Designing an antibody Fv against a Planctomycetota cupin

The target is a cupin from Planctomycetota, a member of a protein superfamily built on a small β-barrel, and the sequence used here may be only one domain of the protein. The site lies mostly on β-strands and adjoining loops, where aliphatic side chains sit among polar and charged ones. All structures and binding outcomes described here are computed, not measured.

The target sequence is: MADPHPLPNPVIDARPLGAALATAKTTVLAKTTAFEIIRLVVPAGKTIPEHQAKGDITVHCLEGCVDFMVGTITRRLEAGLLLSVPQGERHAVHGIDDASLILPRFCGRHDKRETAARMIHHDHPNPVPVLQGQAA

The starting design is: VH: QVQLKQSGAELMKPGASVKISCKATGYTITDYAMEWVKQRPGHGLEWIGEIVPVIDYVNYNEKFKGKATLTADTSSNTAYMQLSSLTSEDSAVYYCARGPSDFLAKTSGLRFDFWGQGTSVTVSS VL: DIQLTQSPASLSASVGETVTITCRASGNINNALAWYQQKQGKSPQLLVYNANNLADGVPSRFSGSGSGTQYSLKINSLQPEDFGNYYCQHLKNSPWTFGGGTKLELK

Backbone model:
Amino acid sequence: MADPHPLPNPVIDARPLGAALATAKTTVLAKTTAFEIIRLVVPAGKTIPEHQAKGDITVHCLEGCVDFMVGTITRRLEAGLLLSVPQGERHAVHGIDDASLILPRFCGRHDKRETAARMIHHDHPNPVPVLQGQAA
Amino acid sequence: QVQLKQSGAELMKPGASVKISCKATGYTITDYAMEWVKQRPGHGLEWIGEIVPVIDYVNYNEKFKGKATLTADTSSNTAYMQLSSLTSEDSAVYYCARGPSDFLAKTSGLRFDFWGQGTSVTVSS
Amino acid sequence: DIQLTQSPASLSASVGETVTITCRASGNINNALAWYQQKQGKSPQLLVYNANNLADGVPSRFSGSGSGTQYSLKINSLQPEDFGNYYCQHLKNSPWTFGGGTKLELK
């Protein structure tokens, strides 16, 4: 948790880590009721297996290189490139070079909307929720 | 000072579900993996799975897929494990433990360094 | 999956003795091995990680050693508080499997 009395609008250093990347780990850079901003660290050769987030994410590669897998498509993210992943879309990440990425993840209101959307889809002629049985 | 405090003992009927909580103090759960371990008399320690709250990633021991569901609530700094479709085989003490701070094993030193006090689940036969 | 075989399953010893517990892995785990102590009715507590690194607060009479597939925990000059169960665990790759345990009893 941050200091109990943080300054309003704190400036967070989200620049590439450079040499410090070799010893870095994934961390939360900022958190509000609406979203979190994550620095994702993926070492070369390591894989985050297929999973899904509870809200929309954007993924911005700051340094290094990863393969970002969404469905059956692999997209290479080099420094400066980004993509977005809608809530519930399954994805995996594989490090090509040691990499860090900035990853805003929306939460709170999306969590409530996701629950309401599942209830609406069950009460209306919609597909069975896609959350069931489709991971690896 | 790092502590993991688990919810109290549960007496359950077959077929029911139970949800065990693990509240962390002294650190923020998004900084570490959280591990879950089962212990039955005569069966030692079995790793159930882990959650990496910072990225919503859960990794299960294949033996416990479908049995255990791991979640975390970062606002309350609490991890949870739900056990479904309880049978007498699920009677055990369940522990949460703090896992590594680098879930991708980039650094050496992987270990479970702090453990909760355990939650006894008893399923009537 | 990597399996761990601990031996002995139990042993009896007196205060002041030196004992050694072994843990054999079914494949090379590259020193990704931890040791835990569990006293009756208590949760496990970390003793050793990376095969030979003592966790904070663990007395120096405990030491870990080994490499590859063969690892040991040595307890010099046993104290009354050392009796209980000991478990090894590999952390090479998921699943993070434990050994079967060793019960250390007062003779």

Binder residues carry the prefix H: for the heavy chain or L: for the light chain, and target residues have no prefix. Numbering runs sequentially along each chain and follows no antibody scheme. In the starting model, the heavy chain makes the contacts. CDR-H2 lies against T26, I38, I48, P49, H51 and R105, while CDR-H3 covers K25, T26, V42, P43 and I48. CDR-H1 reaches M1 and V28, and the framework meets K31. Each step edits the best design so far, called the current lead, which is initially the starting design.

The first step combines H:F103D and H:K106R in CDR-H3 and is predicted to diminish binding greatly. In the current lead, H:F103 rests on T26 and I48, and H:K106 lies against P43. The variant cannot be placed reliably on the target, so its contacts are unknown. A plausible cause is the exchange of an aromatic ring for a short, charged side chain on a largely nonpolar surface, although the arginine may contribute. Neither edit is kept.

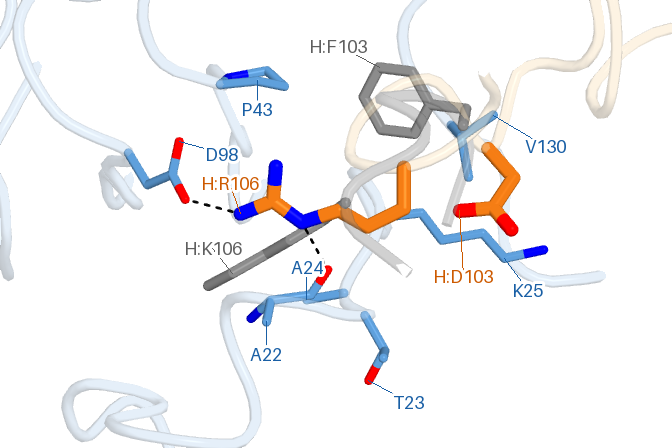
H:F103D and H:K106R are shown with old side chains in gray, new ones in orange and target residues, including A22, K25, P43 and D98, in blue. Dashes in these pictures mark polar contacts in a single prediction; a bond that most other predictions lack is treated as absent in the text.

The next step pairs L:L91H with L:K92E in CDR-L3 and is predicted to boost binding. Neither position holds a steady contact with the target before or after, but H:S101 in CDR-H3 gains a hydrogen bond to K25. Because CDR-L3 usually lies beside CDR-H3, the edits may act by adjusting that loop. Replacing a positive charge with a negative one could also suit a site rich in lysine. Both edits are carried forward.

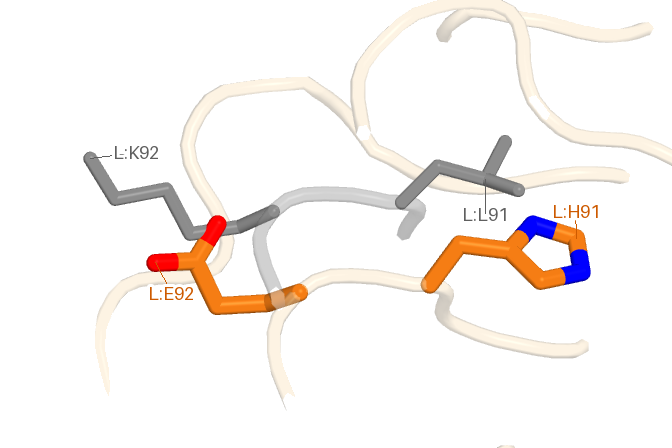
L:L91H and L:K92E are shown, with no target residue near enough to draw.

L:H91Q is predicted to be tolerated, leaving binding about the same. Glutamine, like the histidine it replaces, makes no lasting contact with the target. The imidazole ring therefore seems unnecessary here, at least when another polar side chain takes its place. The current lead keeps L:H91.

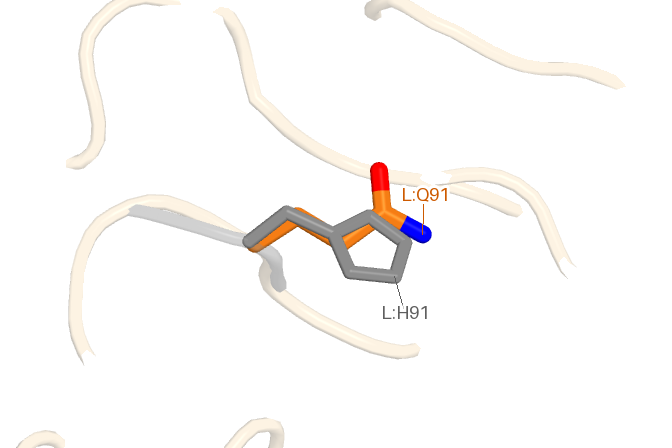
L:H91Q is shown with the earlier binder laid onto the new pose and no target residue within drawing range.

In CDR-H2, H:I55P together with H:D56V is predicted to be severely damaging. H:I55 sits against I48 in the current lead, while H:D56 touches A53, hydrogen bonds to the backbone of K54 and forms a salt bridge with R105. No dependable binding arrangement emerges for the variant. Valine cannot make the polar interactions of a carboxylate, and proline restricts the loop backbone, so either edit could be responsible. The pair is discarded.

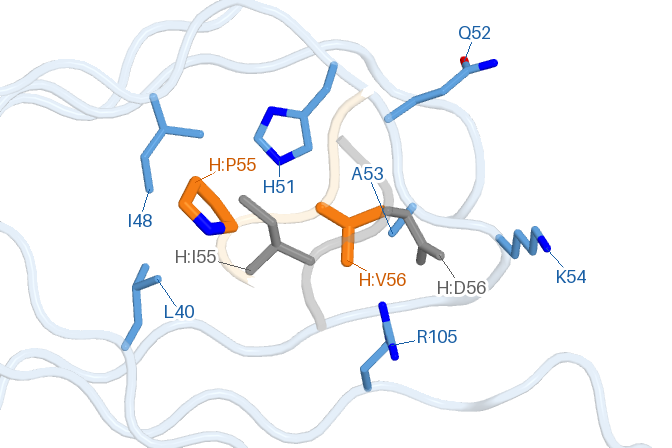
H:I55P and H:D56V are laid onto the earlier pose near I48, A53, K54 and R105.

The CDR-L3 edit L:S94T is predicted to diminish binding. Neither serine nor threonine engages the target consistently, so the contacts do not explain the result. The added methyl group might disturb the local shape of the loop. L:S94 stays.

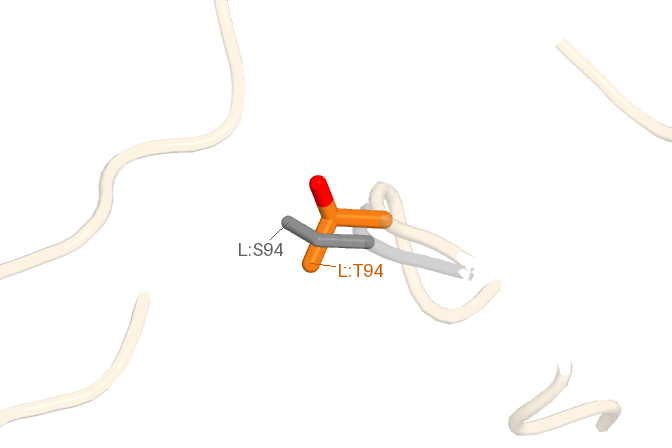
The close-up shows L:S94T, with no target residue close enough to appear.

Introducing H:P53V and H:I55V into CDR-H2 is predicted to diminish binding sharply. The backbone of H:P53 hydrogen bonds to R105, whereas H:V53 only grazes that residue. H:V55 preserves the contact with I48 and adds a backbone hydrogen bond to H51. Farther away, H:T74 loses its backbone hydrogen bond to K31, and H:F103 comes off T26. These scattered losses suggest that the loop helps seat the whole heavy chain, perhaps through the rigidity of proline, although the effects of the two edits cannot be separated. The current lead is unchanged.

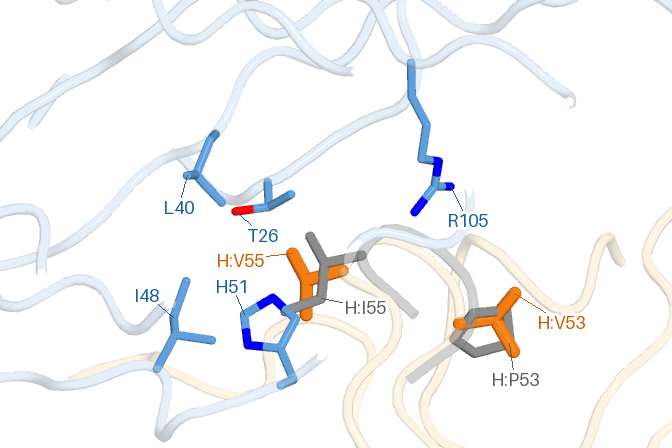
H:P53V and H:I55V appear with T26, L40, I48, H51 and R105.

A step joining H:I55W in CDR-H2 with H:K106Y in CDR-H3 is predicted to be highly damaging. Beforehand, H:I55 contacts I48, and H:K106 only brushes K46. Afterwards, the position of the binder is uncertain. Tryptophan may be too large for the space beside I48, where the two loops converge, but the tyrosine or the lost charge could also matter. Both edits are dropped.

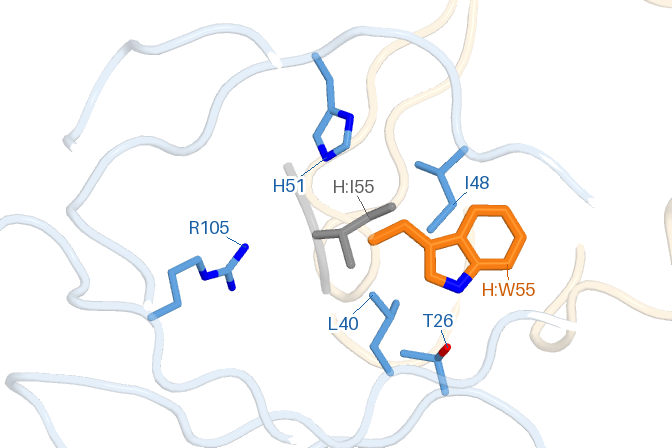
H:I55W is overlaid on the earlier pose among T26, L40, I48, H51 and R105.

L:E92K, which restores the original lysine in CDR-L3, is predicted to diminish binding greatly. Neither side chain has a steady partner on the target, yet the binder shifts. H:K106 gains a salt bridge with D98, while the hydrogen bonds from H:P53 to R105 and from H:S101 to K25 disappear, as does the contact of H:F103 with T26. This single edit shows that position 92 matters in the model, and suggests that glutamate supplies much of the benefit of the earlier CDR-L3 pair. Its influence is presumably indirect, through electrostatics or loop positioning. L:E92 is retained.

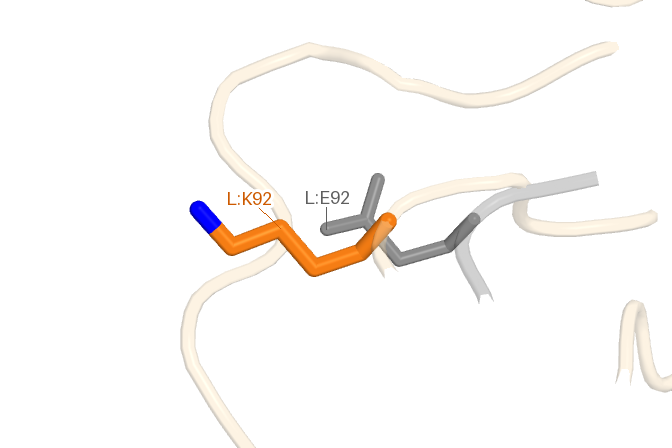
L:E92K is shown, with the target too distant for any of its residues to be drawn.

The combination of H:I55P and H:D56E in CDR-H2 is predicted to be very damaging. The original residues engage I48, A53, K54 and R105, whereas the variant has no well-defined placement. Glutamate preserves the negative charge, so charge at position 56 is not enough to offset this pair of changes. Proline is common to this step and the earlier one with H:D56V, which makes it a likely cause, though it is never tested alone. Neither edit enters the current lead.

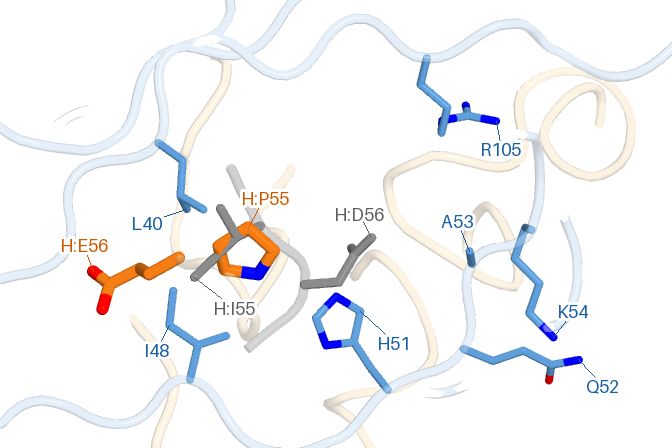
H:I55P and H:D56E are seen beside target residues including I48, A53, K54 and R105.

Making H:P53D and H:Y57K together in CDR-H2 is predicted to diminish binding by a wide margin. In the current lead, the H:P53 backbone bonds to R105 and H:Y57 lies against P49 and H51. The modelled variant is too uncertain for its contacts to be read. Lysine lacks the flat face that suits proline and histidine rings, and aspartate may loosen the loop. The pair is set aside.

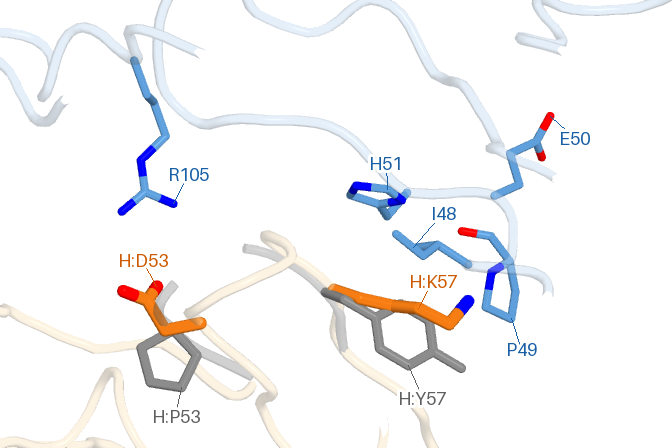
H:P53D and H:Y57K are superimposed on the earlier pose with I48, P49, E50, H51 and R105.

In CDR-H3, H:G109S is predicted to be damaging. Position 109 makes no persistent target contact with either residue, but H:F103 loses its contact with I48. Glycine may permit a backbone shape or a close fit that directs the phenylalanine toward the target. The current lead keeps H:G109.

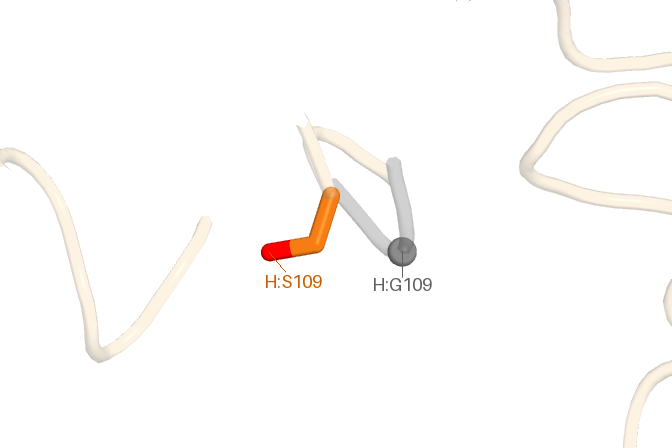
H:G109S is pictured, with no target residue near enough to include.

On its own, the CDR-H2 edit H:Y57N is predicted to diminish binding severely. Tyrosine covers P49 and H51, and with asparagine the binder finds no convincing position. Both lysine and asparagine remove the ring, and this step isolates the position, so a broad aromatic surface is probably what suits this target loop. The tyrosine remains.

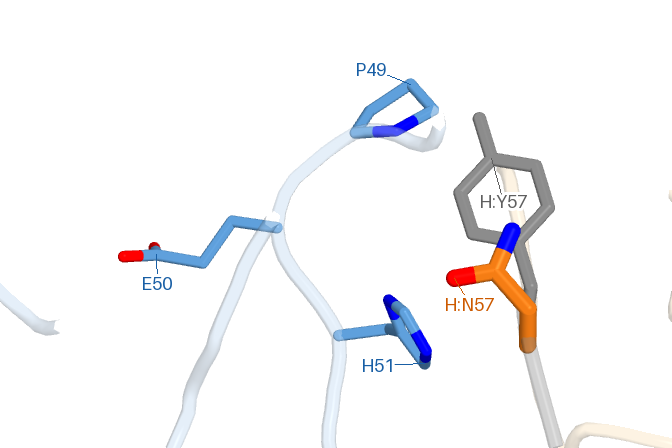
H:Y57N is laid onto the earlier pose next to P49, E50 and H51.

The single edit H:F103T in CDR-H3 is predicted to be strongly damaging. Phenylalanine spans T26 and I48, while the threonine variant yields no trustworthy complex. Threonine is uncharged, so the charge of the earlier aspartate is unlikely to be the whole explanation at this position. Both replacements are probably too small and polar to cover the patch. H:F103 is kept.

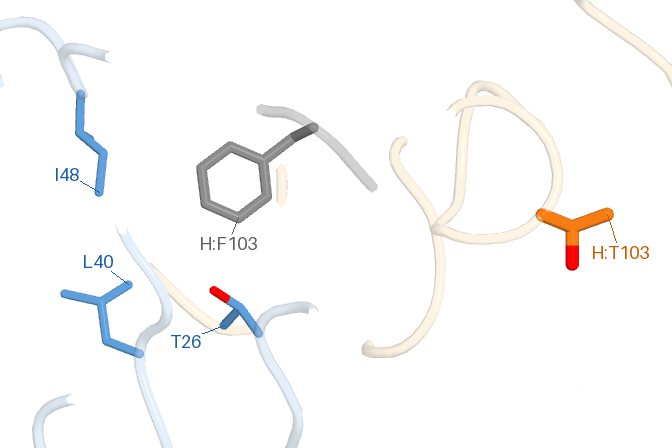
H:F103T is placed on the earlier pose with T26, L40 and I48.

Pairing H:F103I with H:K106W in the same loop is predicted to diminish binding greatly. The edits replace the ring lying on T26 and I48 and the lysine that skims K46, and the new contacts cannot be established. Isoleucine may be hydrophobic enough yet lack the reach and shape of phenylalanine. The bulky tryptophan is another possible cause, since position 106 is never edited alone. The current lead stands.

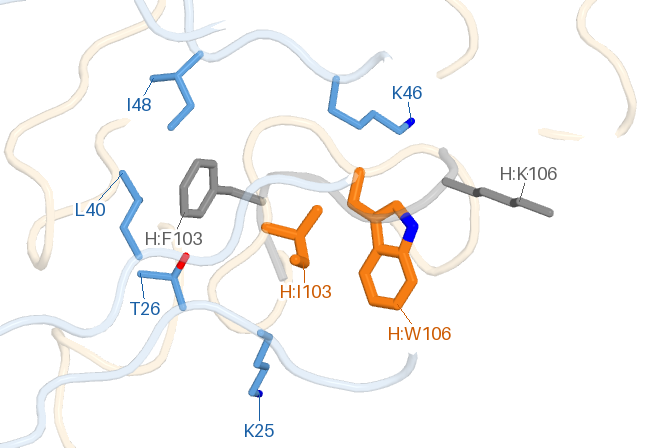
H:F103I and H:K106W are overlaid on the earlier pose near K25, T26, L40, K46 and I48.

The CDR-H1 edit H:A33V is predicted to be advantageous. Neither alanine nor valine makes a steady target contact, and H:D56 ceases to touch A53, so the contacts offer no clear reason for the gain. Valine may fill space between the heavy-chain loops and help support them. The edit is carried forward.

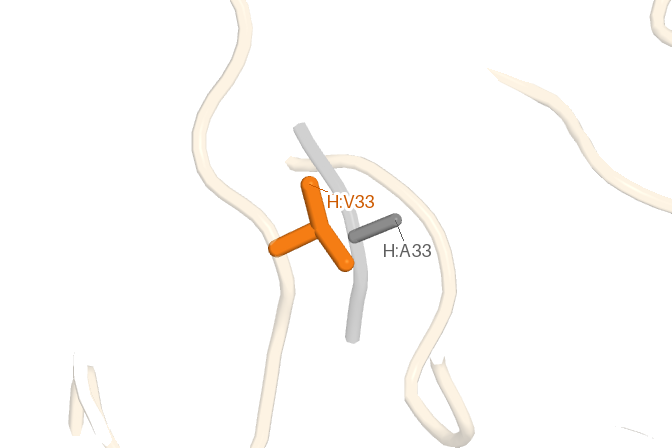
H:A33V is shown, with no target residue lying close enough to draw.

The best design overall carries H:A33V, L:L91H and L:K92E. It is predicted to bind far better than the starting design, with moderate confidence in the modelled interface.

Its sequence is: VH: QVQLKQSGAELMKPGASVKISCKATGYTITDYVMEWVKQRPGHGLEWIGEIVPVIDYVNYNEKFKGKATLTADTSSNTAYMQLSSLTSEDSAVYYCARGPSDFLAKTSGLRFDFWGQGTSVTVSS VL: DIQLTQSPASLSASVGETVTITCRASGNINNALAWYQQKQGKSPQLLVYNANNLADGVPSRFSGSGSGTQYSLKINSLQPEDFGNYYCQHHENSPWTFGGGTKLELK

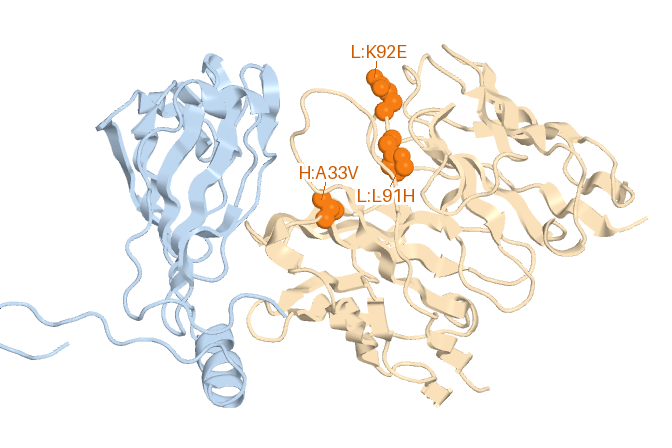
The whole final complex is shown with the target in pale blue, the binder in pale orange and the side chains changed by H:A33V, L:L91H and L:K92E as orange spheres.

The predictions favor a binder whose CDR-H2 and CDR-H3 cover the nonpolar surface around I48. The clearest preferences are for aromatic side chains at H:F103, against T26 and I48, and at H:Y57, against P49 and H51. Aliphatic residues complete the patch, with H:I55 on I48, H:V54 on T26 and I38, and H:L104 on V42, P43 and I48, although the latter two are untested. Around it, hydrogen bonds join the CDR-H2 backbone to R105, CDR-H3 to A22, K25 and K46, and the framework to K31, E36 and K54. H:P53, H:I55, H:D56 and H:K106 are best retained, though only paired edits support this, and in the final model H:D56 rests against K54 without its earlier salt bridge.

Away from direct contact, the predictions favor glutamate at L:92, valine at H:33, glycine at H:109 and serine at L:94, with either histidine or glutamine at L:91. They argue against small polar replacements for H:F103 and H:Y57, against lysine at L:92 and, less certainly, against proline or a bulky ring at H:55.